Scientist: How does a nanobody grip a surface that mixes greasy leucines and prolines with charged side chains, which are costly to bury unpaired? The target is a transport-associated OB type 2 domain-containing protein.

Its sequence is: MFLPGERRGDELRTLLGAGTARAGDSGDGPVDVLLRPDDVTLAADGDTNAAVEWSRYEGGTRLYAARLDDGPLLKVRTNHETHLAPGERVSARITAGHPLAAFPRESA

The starting nanobody is: QVQLQESGGGLVQAGGSLRLSCAASGSISSNVMMTWYRQAPGKQREWVATMIGSTTIFYASSVEGRFTLSRDNAKNTVYLQMNSLKPEDTAVYYCNLVSFFKQYWGQGTQVTVSS

Folding the sequences together gives this model.
Amino acid sequence: MFLPGERRGDELRTLLGAGTARAGDSGDGPVDVLLRPDDVTLAADGDTNAAVEWSRYEGGTRLYAARLDDGPLLKVRTNHETHLAPGERVSARITAGHPLAAFPRESA
Amino acid sequence: QVQLQESGGGLVQAGGSLRLSCAASGSISSNVMMTWYRQAPGKQREWVATMIGSTTIFYASSVEGRFTLSRDNAKNTVYLQMNSLKPEDTAVYYCNLVSFFKQYWGQGTQVTVSS
Repeated sequence: MFLPGERRGDELRTLLGAGTARAGDSGDGPVDVLLRPDDVTLAADGDTNAAVEWSRYEGGTRLYAARLDDGPLLKVRTNHETHLAPGERVSARITAGHPLAAFPRESA
Repeated sequence: QVQLQESGGGLVQAGGSLRLSCAASGSISSNVMMTWYRQAPGKQREWVATMIGSTTIFYASSVEGRFTLSRDNAKNTVYLQMNSLKPEDTAVYYCNLVSFFKQYWGQGTQVTVSS
């Protein structure tokens, strides 16, 4: 999934929080950030920004689909311990422990 | 469709203050990034400040401590309070709004700081 963001040095800033930019993909300014399902965490507390639509078990992990408010369907991979129901309000935040790919955003 | 209207630019002496406004028209999600950029003649566009949602704010180091970003959600308006202005702050200031799907730009407002 691509998420709009702003790059400053090694820092990425997005509607889903901050992350670290991978070197060489872009300079400073508007970017599109590549997110994978394991780059995001869902939590049932905090300032919510999404609702769970569905989930499925995938061999030791669970894949959630959460609709971002006024946004796209976001897929998030979690460990087995979290159980979130369809319709449940959640917060989706970037929690990647590695640099994210971020490419220059074309003007509309 | 969203339109952005900037206002509050003008001519001011060094050390003075201006307050820029960026008013958004139309229906807007609360999940937006609102950013001020500036561009002086012959220079690349420079990031100034970003507000994500209503509470998370970042400033460029060149303006931190002098500029303050705030938002009035009821008016769909973001403000840039610019204090202790320097000639180096002279530029066209652009408001930018980014949602998950779309990006919007204002037309810009001129700020000129004389010594």

Colleague: All structures and binding changes here are computed predictions, not measurements. Numbering is sequential along each chain, rather than by antibody convention, and residues are the binder's unless marked as the target's.

Scientist: Is the candidate with p.Ile52His, p.Lys102Gly and p.Gln103Pro expected to keep, gain or lose binding? CDR2's Ile52 touches target Thr14 and Leu15. In CDR3, Lys102 lacks steady contact, while Gln103 grazes target Pro30, Arg105 and Ser107.

Colleague: Likely to gain greatly, becoming the best design so far. His52 retains target Leu15. Pro103 lies against target Pro30 and Arg105 through Ser107, with a backbone hydrogen bond to target Ala108. Phe101's backbone bonds to target Arg105, and Arg45 forms a salt bridge with target Glu106. Flexible glycine beside rigid proline may fit CDR3 to the target's tail, though no substitution is isolated.

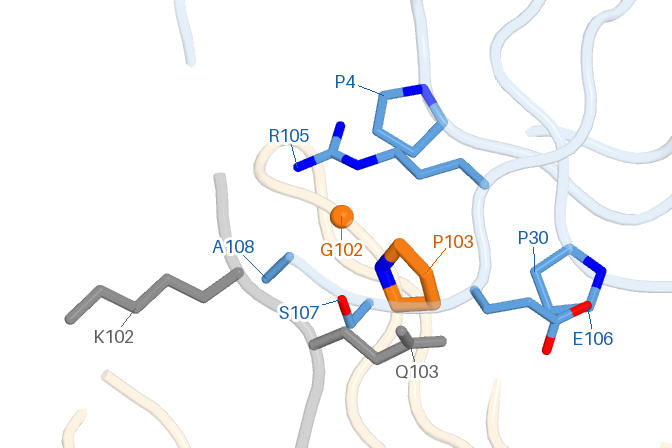
Substitutions p.Gln103Pro and p.Lys102Gly, old side chains gray and new orange, with target Pro30 and Arg105 through Ala108 in blue. In every panel, a dashed line is a polar contact in that particular model; the description keeps to bonds found in a majority of the models.

Scientist: Building on that, do p.Ser29Thr, p.Thr50Gly, p.Phe100His and p.Pro103Thr make a stronger partner? Ser29 touches target Asp70, Thr50 hydrogen-bonds target Glu6, Phe100 nestles among target leucines, and Pro103 holds the tail.

Colleague: No, a far weaker one is predicted, with no reliable placement. Polar histidine may suit those leucines poorly.

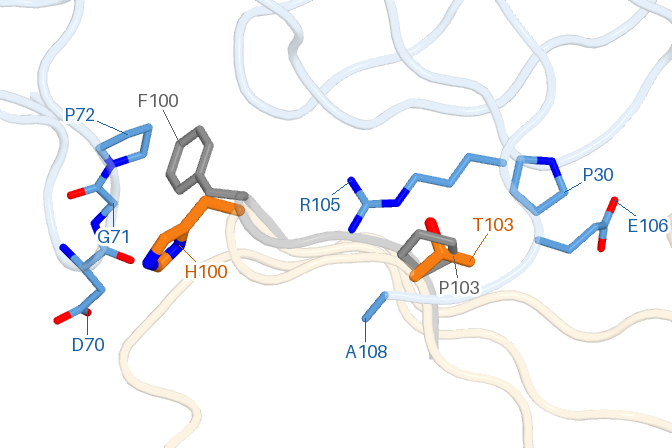
Substitutions p.Phe100His and p.Pro103Thr, overlaid on the earlier pose, near target Pro72 and Arg105.

Scientist: How do p.Val32Asn, p.Ser99Thr and p.Phe101Leu change affinity? Val32 and Ser99 graze target Leu15; Phe101 rests on target Gly71.

Colleague: They probably lower it sharply. Leu101 keeps the backbone bond but loses target Gly71, which hardly explains so large a predicted drop.

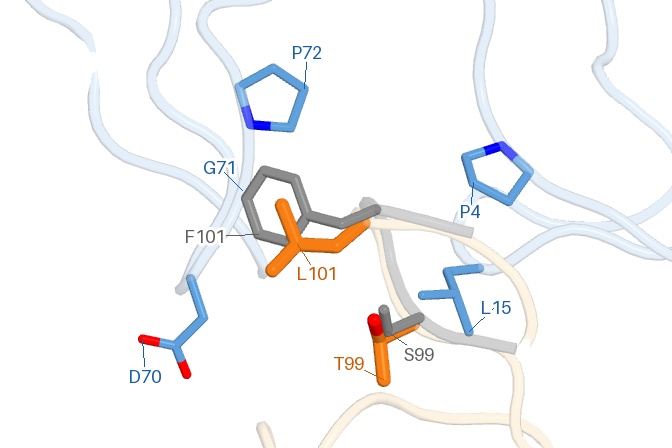
Substitutions p.Phe101Leu and p.Ser99Thr near target Leu15 and Gly71.

Scientist: Might p.Phe58His, p.Gly102Arg and p.Pro103Asp weaken binding? Phe58 leans on target Arg13, Gly102 brushes target Pro4 and the tail, and Pro103 holds that tail.

Colleague: Yes, much poorer binding is expected. The pose is uncertain, perhaps because the glycine-proline pair is gone.

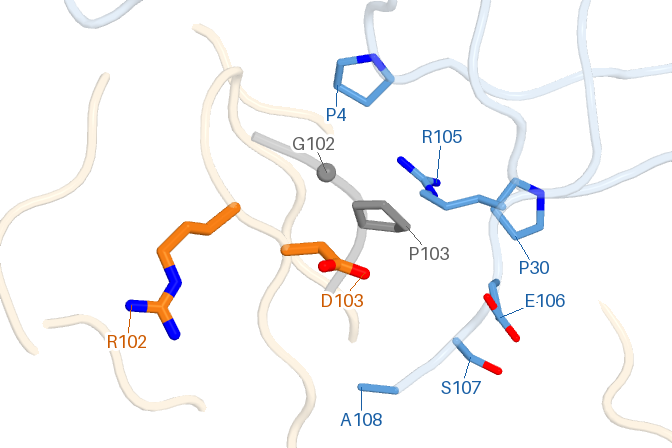
Substitutions p.Pro103Asp and p.Gly102Arg near target Arg105 through Ala108.

Scientist: Say whether p.Asn96Lys, p.Phe101Leu and p.Gly102Arg hurt or help. Asn96 skims target Pro30; Phe101 and Gly102 meet target Arg105.

Colleague: They hurt predicted binding badly, leaving no dependable pose. Added positive charge near target Arg105 could be unfavorable.

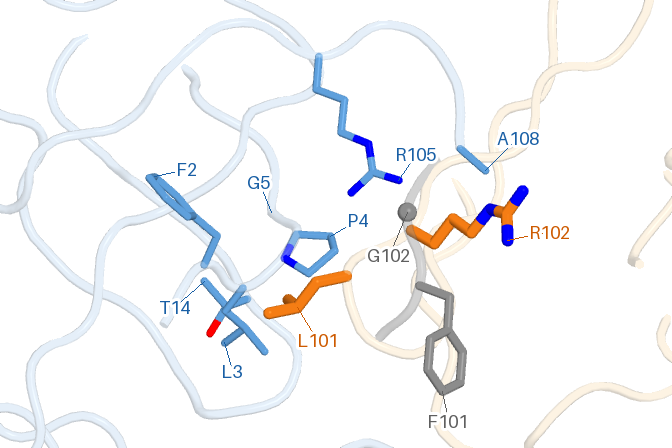
Substitutions p.Phe101Leu and p.Gly102Arg, overlaid on the earlier pose, near target Pro4 and Arg105.

Scientist: Should p.His52Ile, p.Gly102Lys and p.Pro103Asn keep, gain or lose binding? His52 touches target Leu15; the others meet the tail.

Colleague: Likely to lose heavily. The pose shifts: Ile52 touches target Arg13 and Leu15, but Lys102 and Asn103 lack steady contacts, and Arg45's salt bridge disappears. That suggests the glycine-proline pair secures the tail.

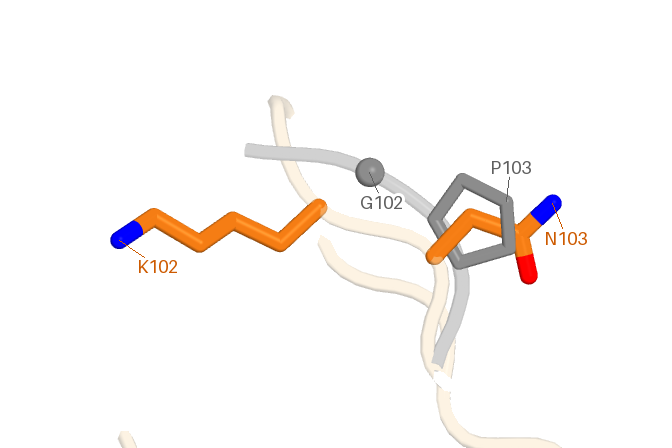
Substitutions p.Pro103Asn and p.Gly102Lys, with the old binder overlaid on the new pose and no target residue close enough to draw.

Scientist: Do p.Ser99Tyr, p.Phe101Tyr and p.Gly102Ala make a stronger partner? Ser99 and Gly102 brush target Pro4; Phe101 touches target Gly71.

Colleague: No, a much weaker one is predicted, without a convincing pose. Extra bulk may distort CDR3.

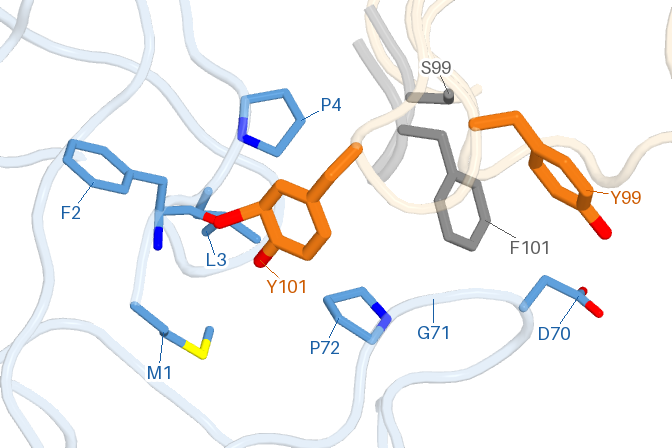
Substitutions p.Phe101Tyr and p.Ser99Tyr near target Pro4 and Gly71.

Scientist: How do p.Asn31Pro, p.Phe58Trp, p.Val98Leu and p.Ser99Asp change affinity? Asn31 contacts target Leu15, Phe58 target Arg13, and Val98 target Pro4, which Ser99 grazes.

Colleague: Predicted affinity falls steeply. With no trustworthy pose, contacts cannot explain why.

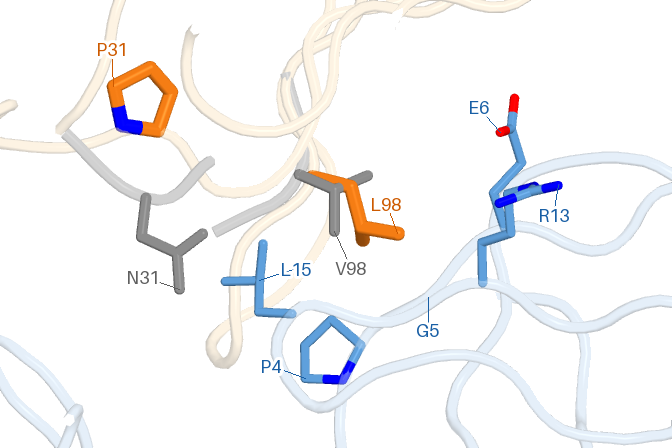
Substitutions p.Val98Leu and p.Asn31Pro, overlaid on the earlier pose, near target Pro4 and Leu15.

Scientist: Might p.Ser29Asp, p.Val32Leu, p.Asn96Tyr and p.Tyr104Glu weaken binding? Ser29 and Tyr104 contact target Asp70 and Ala108, respectively; the others make only glancing contact.

Colleague: Yes, far poorer binding is expected, with placement unresolved. The new carboxylates might repel target Asp70 and the target's C-terminus.

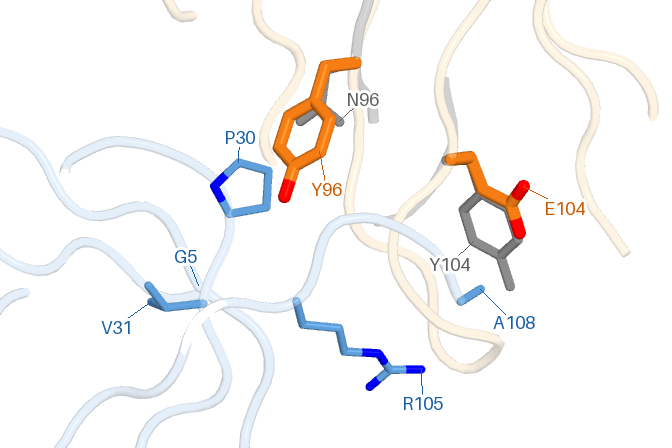
Substitutions p.Asn96Tyr and p.Tyr104Glu, overlaid on the earlier pose, near target Pro30 and Ala108.

Scientist: Do p.Ser29Thr, p.Asn96Ile and p.Val98Ile hurt or help? The old residues adjoin target Asp70, Pro30 and Pro4, respectively.

Colleague: They hurt predicted binding. Ile96 settles against target Pro30 and Ile98 adds target Gly5 and Glu6, but Phe101's backbone bond and some Pro103 contacts vanish. Loosening the tail may outweigh the added packing.

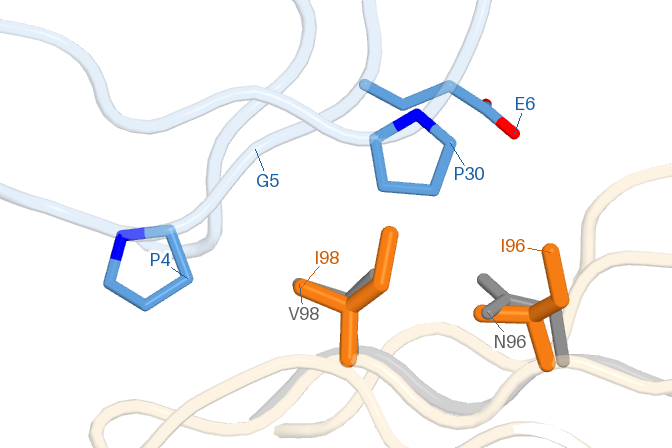
Substitutions p.Val98Ile and p.Asn96Ile near target Pro4, Glu6 and Pro30.

Scientist: Should p.Phe58Tyr, p.Phe101Tyr and p.Tyr104Phe keep, gain or lose binding? Those rings rest on target Arg13, Gly71 and Ala108, respectively.

Colleague: Likely to lose substantially, although Tyr58 hydrogen-bonds target Arg13 and Tyr101 the backbone of target Gly71. Pro103 loses target Glu106, but the contacts offer little explanation.

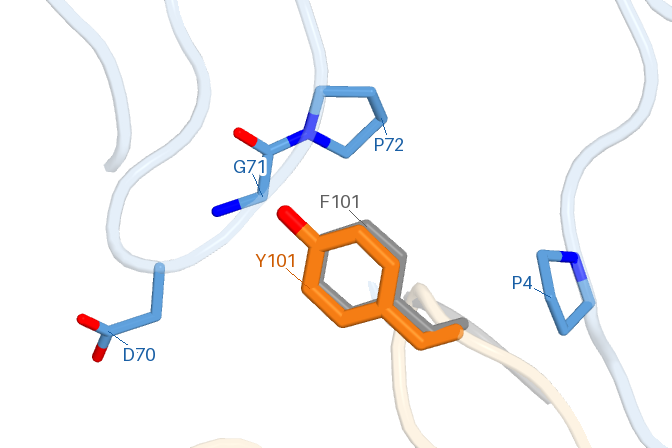
Substitution p.Phe101Tyr near target Gly71 and Pro72.

Scientist: Do p.Thr35Met, p.Phe101Leu and p.Pro103Asn make a stronger partner? Thr35 grazes target Glu6; the others bond to the tail.

Colleague: No, a far weaker one is expected, with no credible pose. Losing proline's rigidity may contribute.

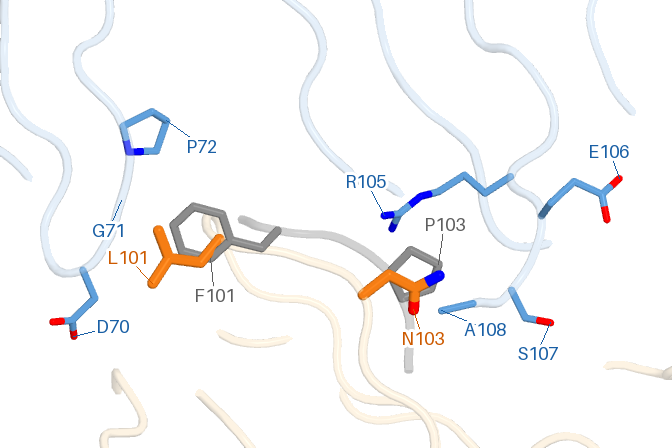
Substitutions p.Pro103Asn and p.Phe101Leu near target Gly71 and Arg105.

Scientist: How do p.Asn31Phe, p.Ser99Pro and p.Phe101Asn change affinity? Asn31 and Ser99 border target Leu15; Phe101 contacts target Gly71 and Arg105.

Colleague: They are predicted to lower it greatly, leaving the pose uncertain. Proline at 99 might bend CDR3 unfavorably.

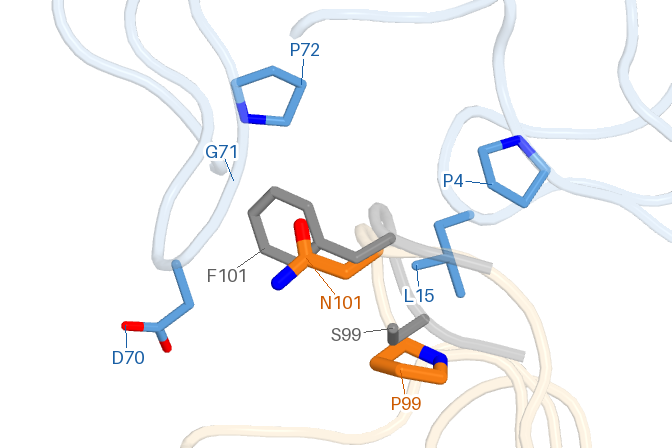
Substitutions p.Phe101Asn and p.Ser99Pro, overlaid on the earlier pose, near target Leu15 and Gly71.

Scientist: Might p.Val32Ile, p.Thr50Ser, p.His52Phe and p.Phe100Tyr weaken binding? Thr50 bonds to target Glu6; the rest adjoin target Leu15.

Colleague: Yes, much poorer binding is expected, without reliable placement. Burying tyrosine's hydroxyl among leucines could be costly, though both candidates replacing Phe100 also replace Thr50.

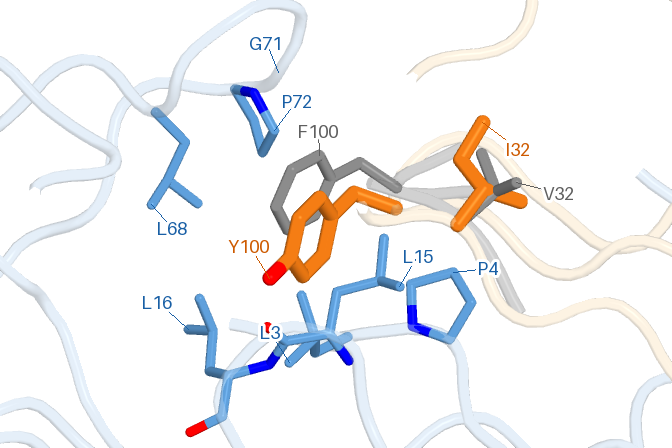
Substitutions p.Phe100Tyr and p.Val32Ile, overlaid on the earlier pose, near target Leu3, Leu15 and Leu68.

Scientist: Say whether p.Phe58Glu, p.Val98Ile and p.Ser99Thr hurt or help. Phe58 touches target Arg13; Val98 and, faintly, Ser99 touch target Pro4.

Colleague: They help predicted binding, giving the best design so far. Glu58 forms salt bridges with target Arg8 and Arg13, Ile98 spans target Pro4 through Glu6, and Thr99 stays peripheral. Charge pairing plausibly contributes, since the other two substitutions also appear in weaker candidates.

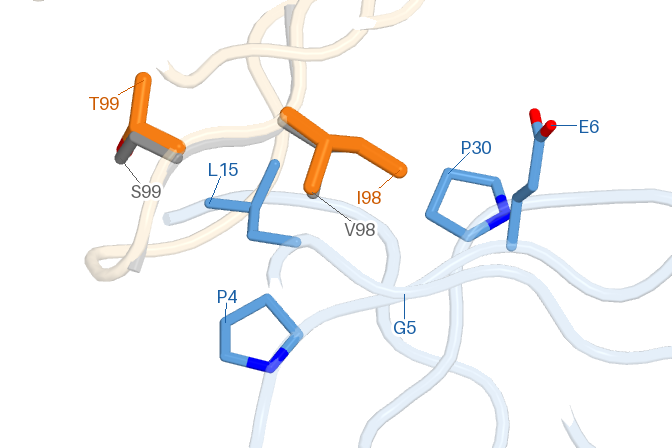
Substitutions p.Val98Ile and p.Ser99Thr near target Pro4, Glu6 and Leu15.

Scientist: From there, should p.Glu58Tyr, p.Thr99Ser, p.Phe101Leu and p.Gly102Arg keep, gain or lose binding? Glu58 pairs with those arginines, Thr99 and Gly102 skim target Pro4, and Phe101 bonds to target Arg105.

Colleague: Likely to lose heavily, with no settled pose. Removing the carboxylate and the glycine may both matter.

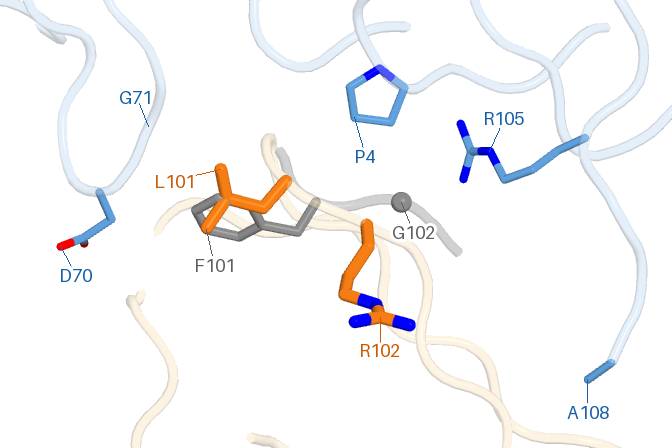
Substitutions p.Phe101Leu and p.Gly102Arg near target Gly71 and Arg105.

Scientist: Do p.Thr35Lys, p.Gly102Ser and p.Tyr104Phe make a stronger partner? Thr35 now hydrogen-bonds target Glu6; the others adjoin target Ala108.

Colleague: No, a much weaker one is predicted, its placement doubtful. Lysine may crowd the interface, or serine restrict CDR3.

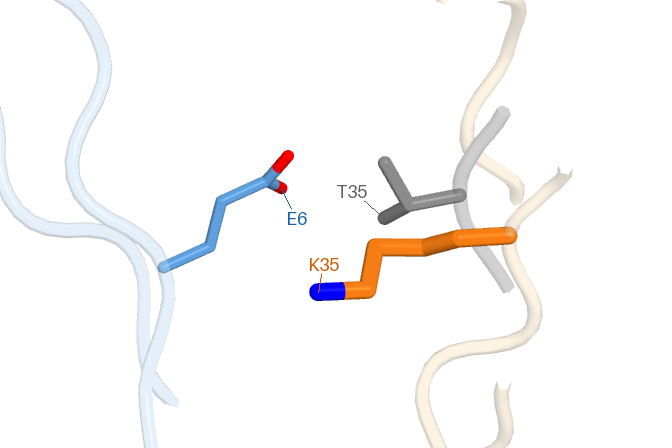
Substitution p.Thr35Lys near target Glu6.

Scientist: How do p.Ser30Thr, p.Val32Asn, p.Thr35Gly and p.Phe101Leu change affinity? Ser30 lacks steady contact, Val32 grazes target Leu15, and Thr35 and Phe101 bond to target Glu6 and Arg105, respectively.

Colleague: They raise predicted affinity and are kept. Thr30 and Asn32 stay peripheral, and Leu101 preserves the backbone bond. Gly35 gives up target Glu6, which Met33 now touches, and Phe100 loses target Leu16. Glycine may make room, but the contacts don't settle the cause.

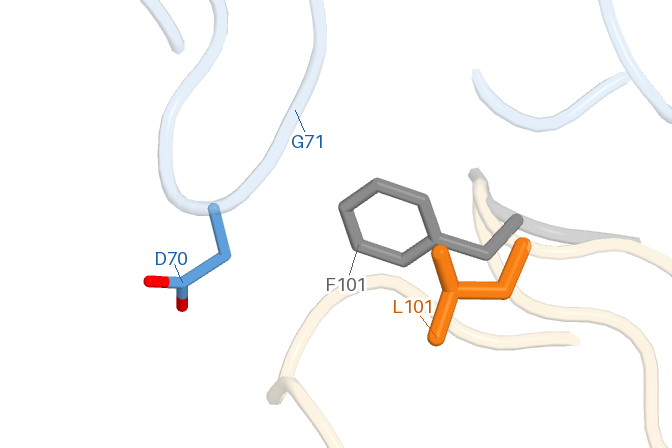
Substitution p.Phe101Leu near target Asp70 and Gly71.

Scientist: Which design is best overall?

Colleague: That last candidate, predicted to bind far better than the start: QVQLQESGGGLVQAGGSLRLSCAASGSISTNNMMGWYRQAPGKQREWVATMHGSTTIEYASSVEGRFTLSRDNAKNTVYLQMNSLKPEDTAVYYCNLITFLGPYWGQGTQVTVSS

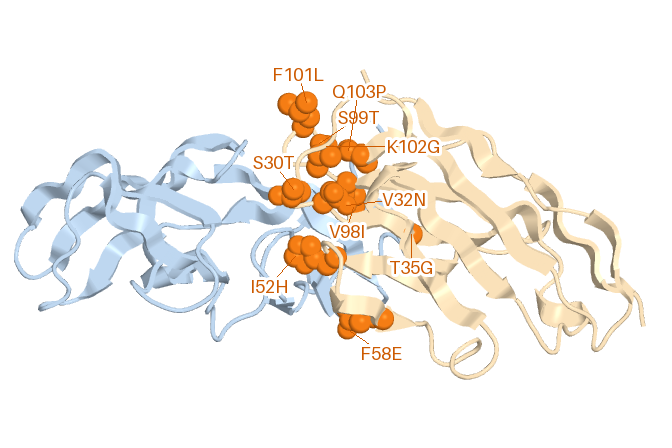
The final complex, target pale blue and binder pale orange, with side chains differing from the start as orange spheres.

Scientist: What does this target want from a binder?

Colleague: The predictions favor hydrophobic Phe100 among target Leu3, Leu15 and Leu68, with Met33 on target Leu15 and Ile98 on target Pro4. They favor matched polar groups: acidic Glu58 with target Arg8 and Arg13, basic Arg45 with target Glu106, and hydroxyl-bearing Tyr37 and Thr50 with target Glu6. Along the tail, they favor Gly102, Pro103 and a backbone bond from position 101.

They disfavor candidates replacing Phe100, Gly102 or Pro103, or carrying long side chains at 35, although those substitutions always come with others. Context matters: Asn32, Thr99 and Leu101 together sharply lower predicted binding in one background, yet all three belong to the most favored design.